Shaping a nanobody against a tautomerase family protein

The starting design is a nanobody of 120 residues that sets its three binding loops, CDR1, CDR2 and CDR3, against a mostly helical surface of its target, a bacterial protein of the tautomerase family. Every structure and every binding outcome described here comes from computation, and none has been measured.

Target sequence: MPLTTLTMQPGRTGEQKQRILDGVHAALVHAFGIPENDRYQFINEIPRENWDVSRSPNDILVEIKAFSGRSVEAKRELYRAVVRNLEACGVTPQEVFIIVNDLPMENWGIRGGQAACDIDFGFRIDV

Starting binder sequence: QVQLVESGGGMVQPGGSLRLSCAASGFPFLFFDMSWVRRAPGKGPEWVSDISGFDGSTWYADSVKGRFTISRDNAKNTLYLQMNSLKPEDTALYYCARIVRYGGGPNYHWGQGTQVTVSS

Residues are numbered sequentially along each chain, without an antibody numbering scheme. In CDR1, the binder's Phe31 lies among target residues Asp22, Gly23, Ala26, Asn85 and Cys89, while its Phe32 rests on target Ala26 and Val29. In CDR2, Phe54 lies against target Arg84 and Glu87. In CDR3, Arg98 forms a salt bridge with target Glu36, and Val100, Arg101 and Tyr102 gather around target His30. Each round mutates the best design so far, and a variant is carried forward only if it is predicted to bind better.

Round 1 combines Leu30→Asp and Phe31→Ser, which leave the predicted hold on the target looser than at the start. Leu30 only grazes target Arg19, but the Phe31 ring spans two helical stretches, an area that serine is too small to cover. The variant cannot be placed reliably on the target. Loss of the ring is a plausible cause, though the two mutations cannot be judged separately.

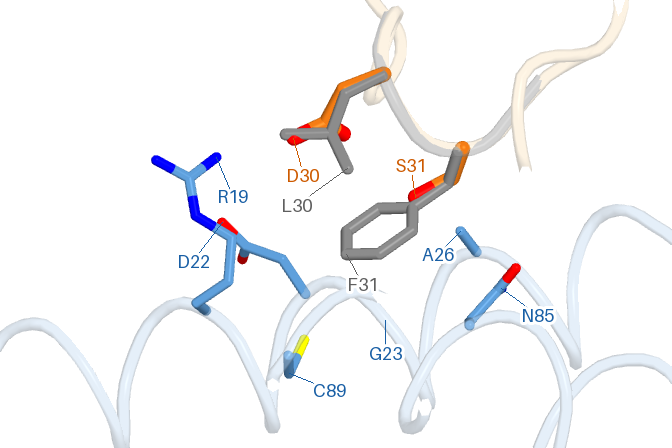
Leu30→Asp and Phe31→Ser are laid onto the earlier pose near target Arg19, Asp22, Ala26 and Cys89, with old side chains gray, new ones orange and target residues blue. Here and below, any dashes link polar atoms that lie close in one sampled model; a bond that most other predictions lack is treated as absent in the text.

In round 2, the Tyr102→Asn variant has a weaker modelled hold. Tyr102 lies against target Ala31 and Gly33, and its backbone hydrogen bonds to that of target His30. Asparagine could make the same backbone bond, yet no dependable pose emerges, which suggests that the broad aromatic side chain matters too.

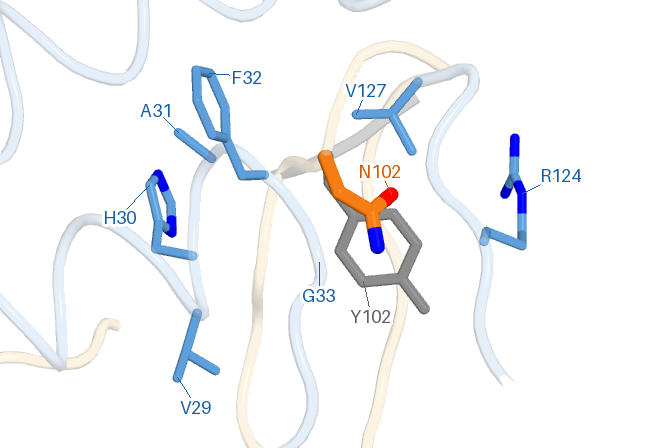
Tyr102→Asn is shown with target residues Val29 to Gly33, Arg124 and Val127.

With Phe32→Tyr and Gly53→Ser applied in round 3, binding is expected to be reduced. The binder's Phe32 sits on nonpolar target side chains, where a hydroxyl may be unwelcome. Gly53 has no lasting contact with the target, although replacing a glycine can alter a loop's shape. The variant's position is uncertain, and either mutation could be responsible.

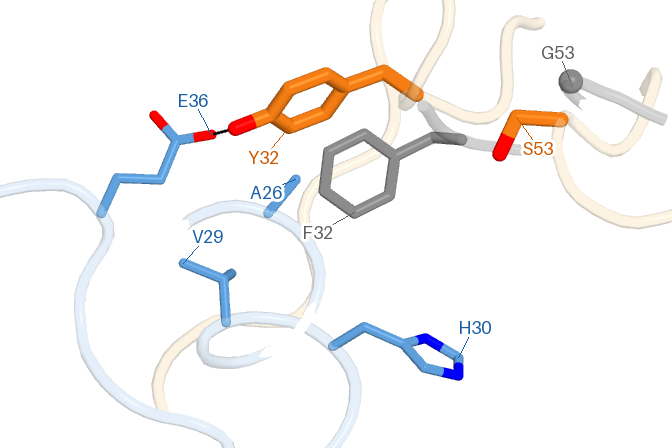
Phe32→Tyr and Gly53→Ser are shown with target Ala26, Val29, His30 and Glu36.

For Phe27→Ala in round 4, the model expects binding to fall. Phe27 merely brushes target Glu36, yet the alanine variant has no well-defined placement. So light a contact does not explain the loss. The ring may help to hold CDR1 in shape, as aromatic residues at this position often do.

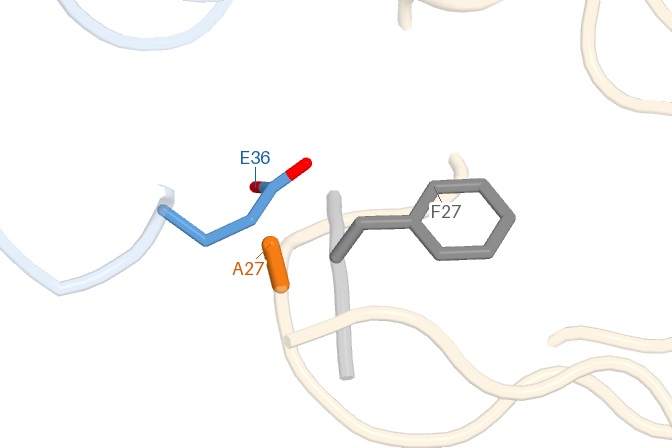
Phe27→Ala is shown beside target Glu36.

According to the prediction in round 5, Phe54→Tyr makes the binder better at holding the target. The ring still lies against target Arg84 and Glu87, and the residue now also forms a hydrogen bond to Glu87. Tyrosine probably suits this charged patch because it preserves the packing while offering a donor to the carboxylate. Tyr54 is carried forward.

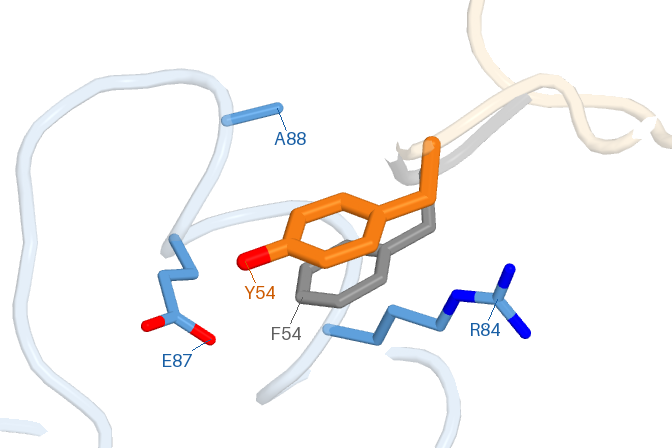
Phe54→Tyr is shown with target Arg84, Glu87 and Ala88.

Round 6 evaluates Arg101→Tyr, which hurts predicted binding badly. Arg101 hydrogen bonds through its backbone to target His30 and rests against both His30 and Glu77. With tyrosine, the model finds no convincing arrangement. A rigid, neutral ring may be a poor substitute for a flexible, positive side chain next to an acidic residue.

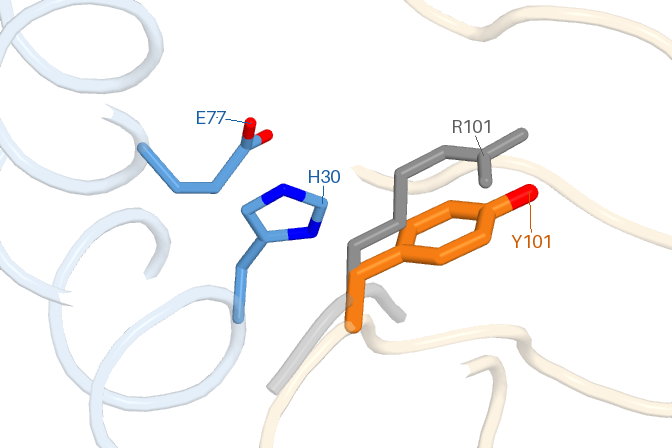
Arg101→Tyr is shown with target His30 and Glu77.

In round 7, Phe32→Ile and Val100→Leu leave the computed hold far looser than that of the best design so far. The original residues cover target Ala26, Val29 and His30, whereas the variant's contacts cannot be assigned with confidence. Both replacements are hydrophobic, so shape or size probably matters at one position or both.

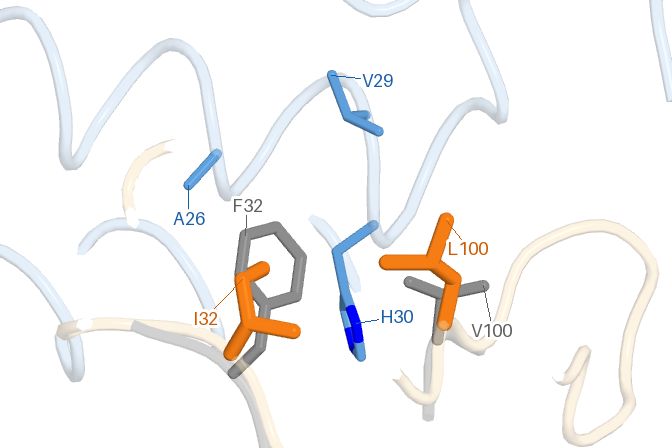
Phe32→Ile and Val100→Leu are shown with target Ala26, Val29 and His30.

In round 8, the variant with Arg98→Tyr and Val100→Thr has a much weaker predicted hold. Tyrosine cannot reproduce the salt bridge from Arg98 to target Glu36, and threonine introduces a polar group where Val100 meets target His30. No reliable pose results, and this round alone cannot say which change is at fault.

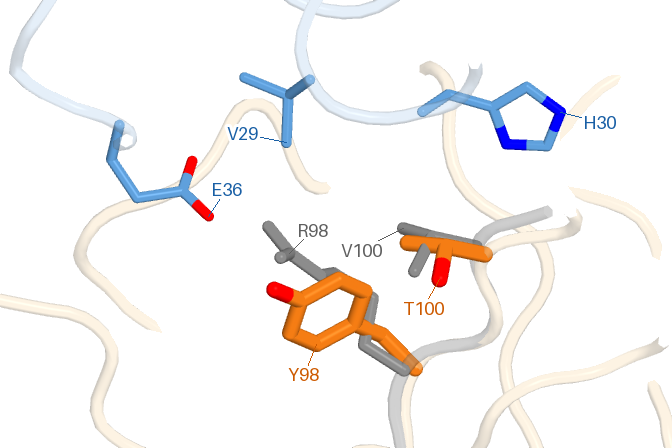
Arg98→Tyr and Val100→Thr are laid onto the earlier pose beside target Val29, His30 and Glu36.

With Val100→Thr applied alone in round 9, modelled binding is enhanced. Threonine has nearly the same branched shape as valine and still rests on target His30, while elsewhere the binder's Pro28 comes into contact with target Asp22. No new hydrogen bond appears, so the contacts do not fully explain the gain. Thr100 joins Tyr54 in the best design so far, and the comparison points to Arg98→Tyr as the damaging mutation in round 8.

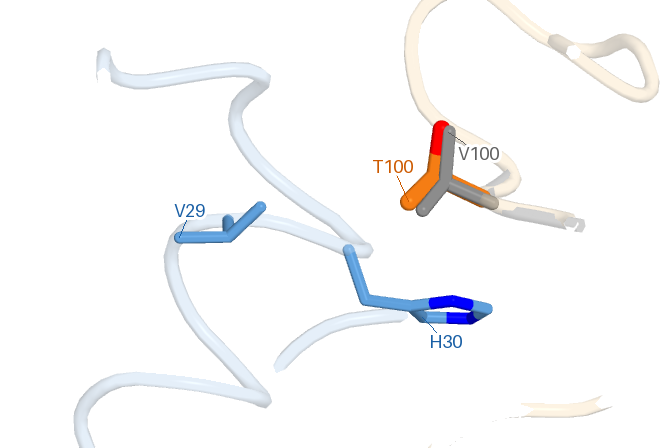
Val100→Thr is shown with target Val29 and His30.

For Phe31→Ile and Arg98→Phe in round 10, the model expects binding to fall sharply. The pair removes both the ring that lies over target Gly23 and Ala26 and the charge that pairs with target Glu36, and the binder no longer settles into a clear position. The result agrees with earlier rounds involving these sites, without isolating either.

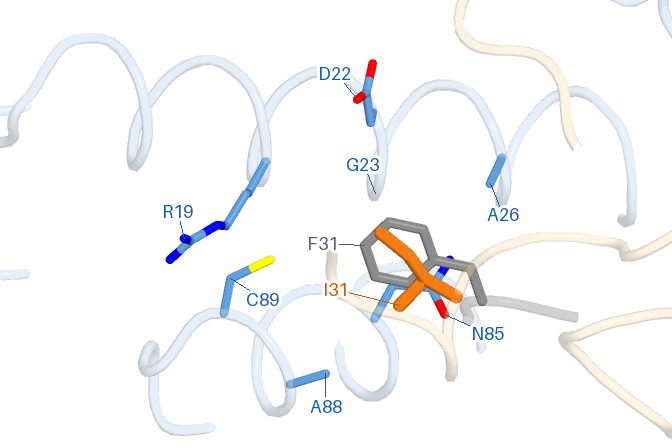
Phe31→Ile is shown among target Asp22, Gly23, Ala26, Asn85 and Cys89.

According to the prediction in round 11, Phe31→Trp makes the binder much worse at holding the target. Tryptophan keeps all the partners of phenylalanine and also reaches target Ala88, but the binder's Pro28 loses its contact with target Asp22. The larger ring may fit only by displacing the surrounding loop. Touching more of the target does not necessarily mean fitting it better.

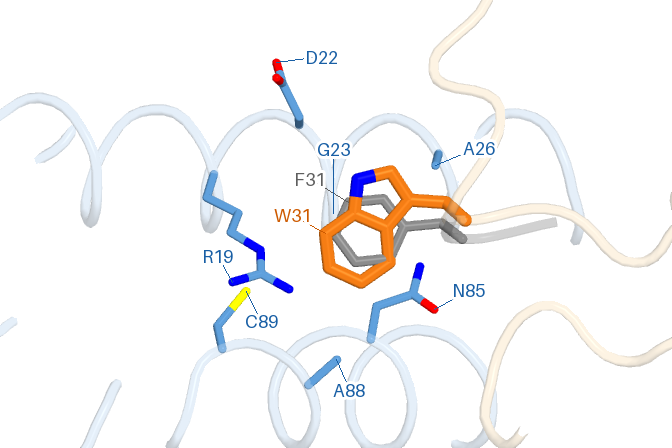
Phe31→Trp is shown among target Asp22, Gly23, Ala26, Asn85, Ala88 and Cys89.

Round 12 evaluates Phe32→Tyr by itself, and it greatly hurts computed binding. The new ring stays on target Ala26 but loses Val29, and it gains no hydrogen bond to the target. The same chemical change is favorable at binder position 54, where a glutamate is available as a partner. Here the hydroxyl probably disturbs a nonpolar contact without compensation.

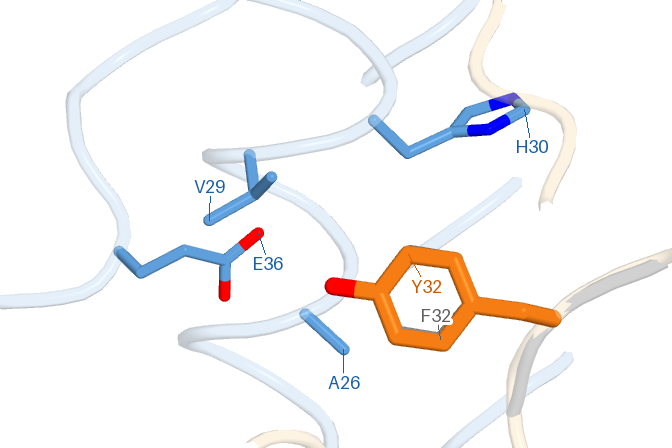
Phe32→Tyr is shown with target Ala26, Val29, His30 and Glu36.

In round 13, Gly103→Phe leaves the predicted hold looser than that of the best design so far. Glycine makes glancing contact with target Val127, while phenylalanine, despite its size, finds no consistent partner. The mutation may cost CDR3 a backbone conformation that glycine adopts easily.

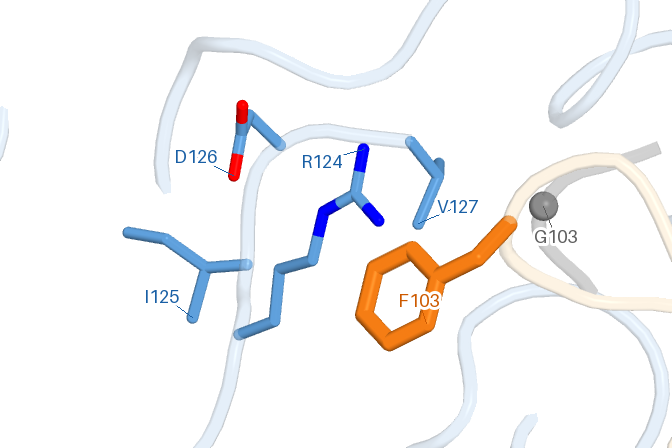
Gly103→Phe is shown with target residues Arg124 to Val127.

In round 14, the Leu30→Trp variant has a weaker modelled hold. Leucine just skims target Arg19 and Ala88, whereas tryptophan lies more fully against Arg19 and no longer touches Ala88. These contacts offer no clear reason for the decline.

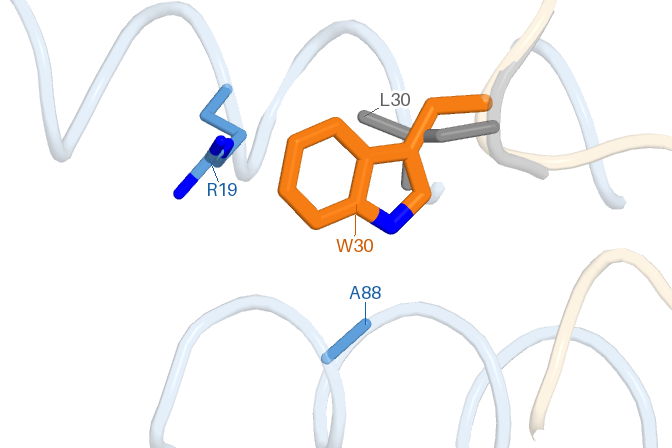
Leu30→Trp is shown with target Arg19 and Ala88.

With Arg101→Gln applied in round 15, binding is expected to be reduced. Glutamine keeps the backbone bonding to target His30 and the contacts with His30 and Glu77. Its neighbor Tyr102, however, loses both its own backbone bond to His30 and its contact with the target's Phe32. Both replacements tried for Arg101 are neutral, so its charge may help to position this stretch near Glu77, although no salt bridge is seen.

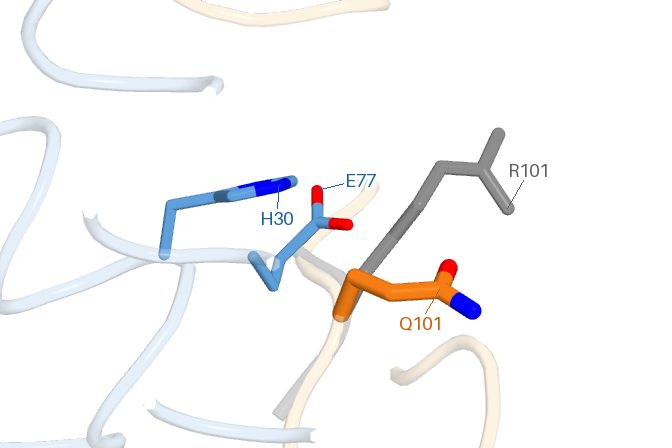
Arg101→Gln is shown with target His30 and Glu77.

For Pro28→Ala and Tyr102→Trp in round 16, the model expects binding to rise. Tryptophan retains the backbone bond to target His30 and the packing against target Ala31, Phe32 and Gly33, and it extends to Val127. Ala28 only brushes target Asp22 and Glu36, giving up proline's firmer contact with Asp22, but the binder's Phe27 now settles against Glu36. The wider ring, a more adaptable CDR1, or both could account for the gain. Both mutations are carried forward.

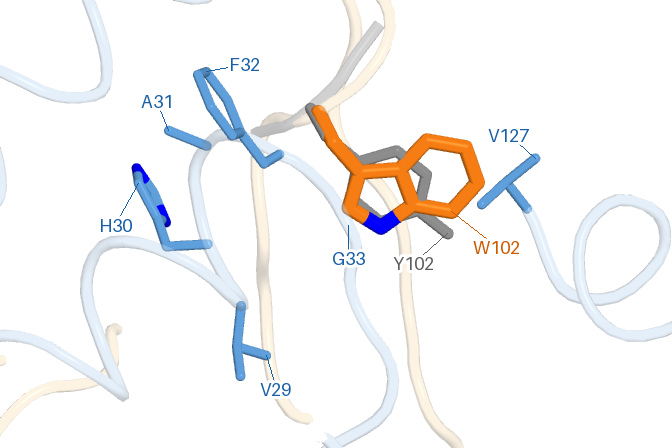
Tyr102→Trp is shown with target residues Val29 to Gly33 and Val127.

According to the prediction in round 17, Phe31→Asn and Trp102→Met make the binder far worse at holding the target. The ring between the target's helical stretches gives way to a small polar group, and the ring reaching target Gly33 and Val127 gives way to a flexible chain. No trustworthy pose remains. Lost aromatic packing is a likely cause, but the share of each site is unknown.

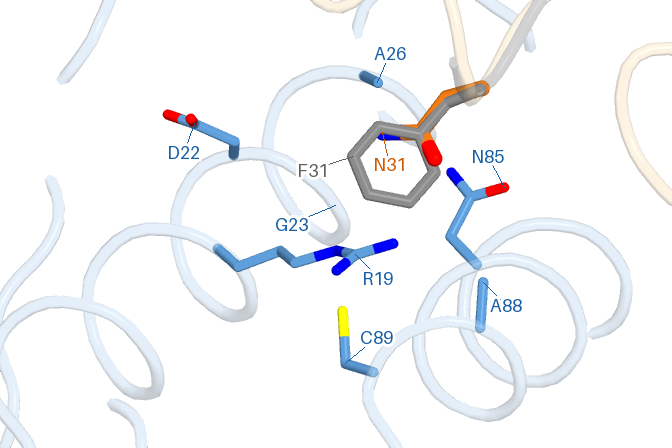
Phe31→Asn is laid onto the earlier pose among target Asp22, Gly23, Ala26, Asn85 and Cys89.

The best design overall is the one from round 16, which carries Pro28→Ala, Phe54→Tyr, Val100→Thr and Tyr102→Trp. It is predicted to bind far better than the start, and its interface is modelled with moderate confidence.

Final binder sequence: QVQLVESGGGMVQPGGSLRLSCAASGFAFLFFDMSWVRRAPGKGPEWVSDISGYDGSTWYADSVKGRFTISRDNAKNTLYLQMNSLKPEDTALYYCARITRWGGGPNYHWGQGTQVTVSS

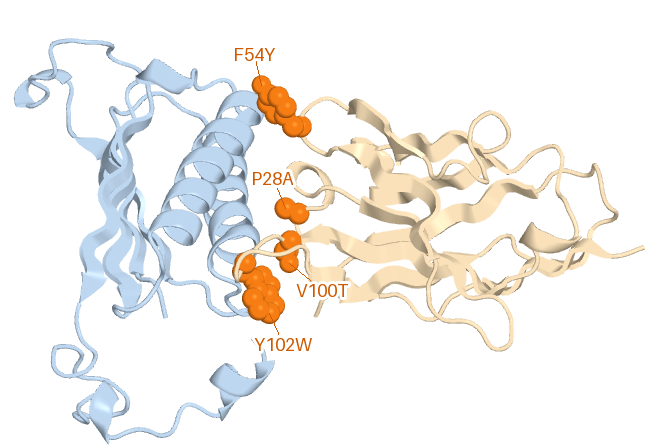
The whole final complex is shown with the target pale blue, the binder pale orange and the side chains that differ from the start as orange spheres.

Against this target, the predictions favor aromatic side chains matched closely to their sites. Binder position 31 does best with phenylalanine between the helical stretches bearing target Ala26 and Cys89, and position 32 with phenylalanine on target Ala26 and Val29. Position 54 favors tyrosine, which lies on target Arg84 and hydrogen bonds to Glu87. Position 102 favors a large ring over target Ala31 to Gly33, with tryptophan tested only alongside Ala28.

Around these rings, the predictions favor polar residues. The binder's Arg98 pairs with target Glu36, and its Asp33, never varied, pairs with target Arg84 in the final model. A compact threonine at position 100 rests on target His30, while Arg101 and Trp102 bond to that histidine backbone to backbone. Phe27 and Gly103 are best retained despite their modest contacts. The changes to avoid are extra bulk at positions 30, 31 and 103, a hydroxyl on the ring at 32, removal of the interface's aromatic rings, and neutral replacements for the arginines at 98 and 101.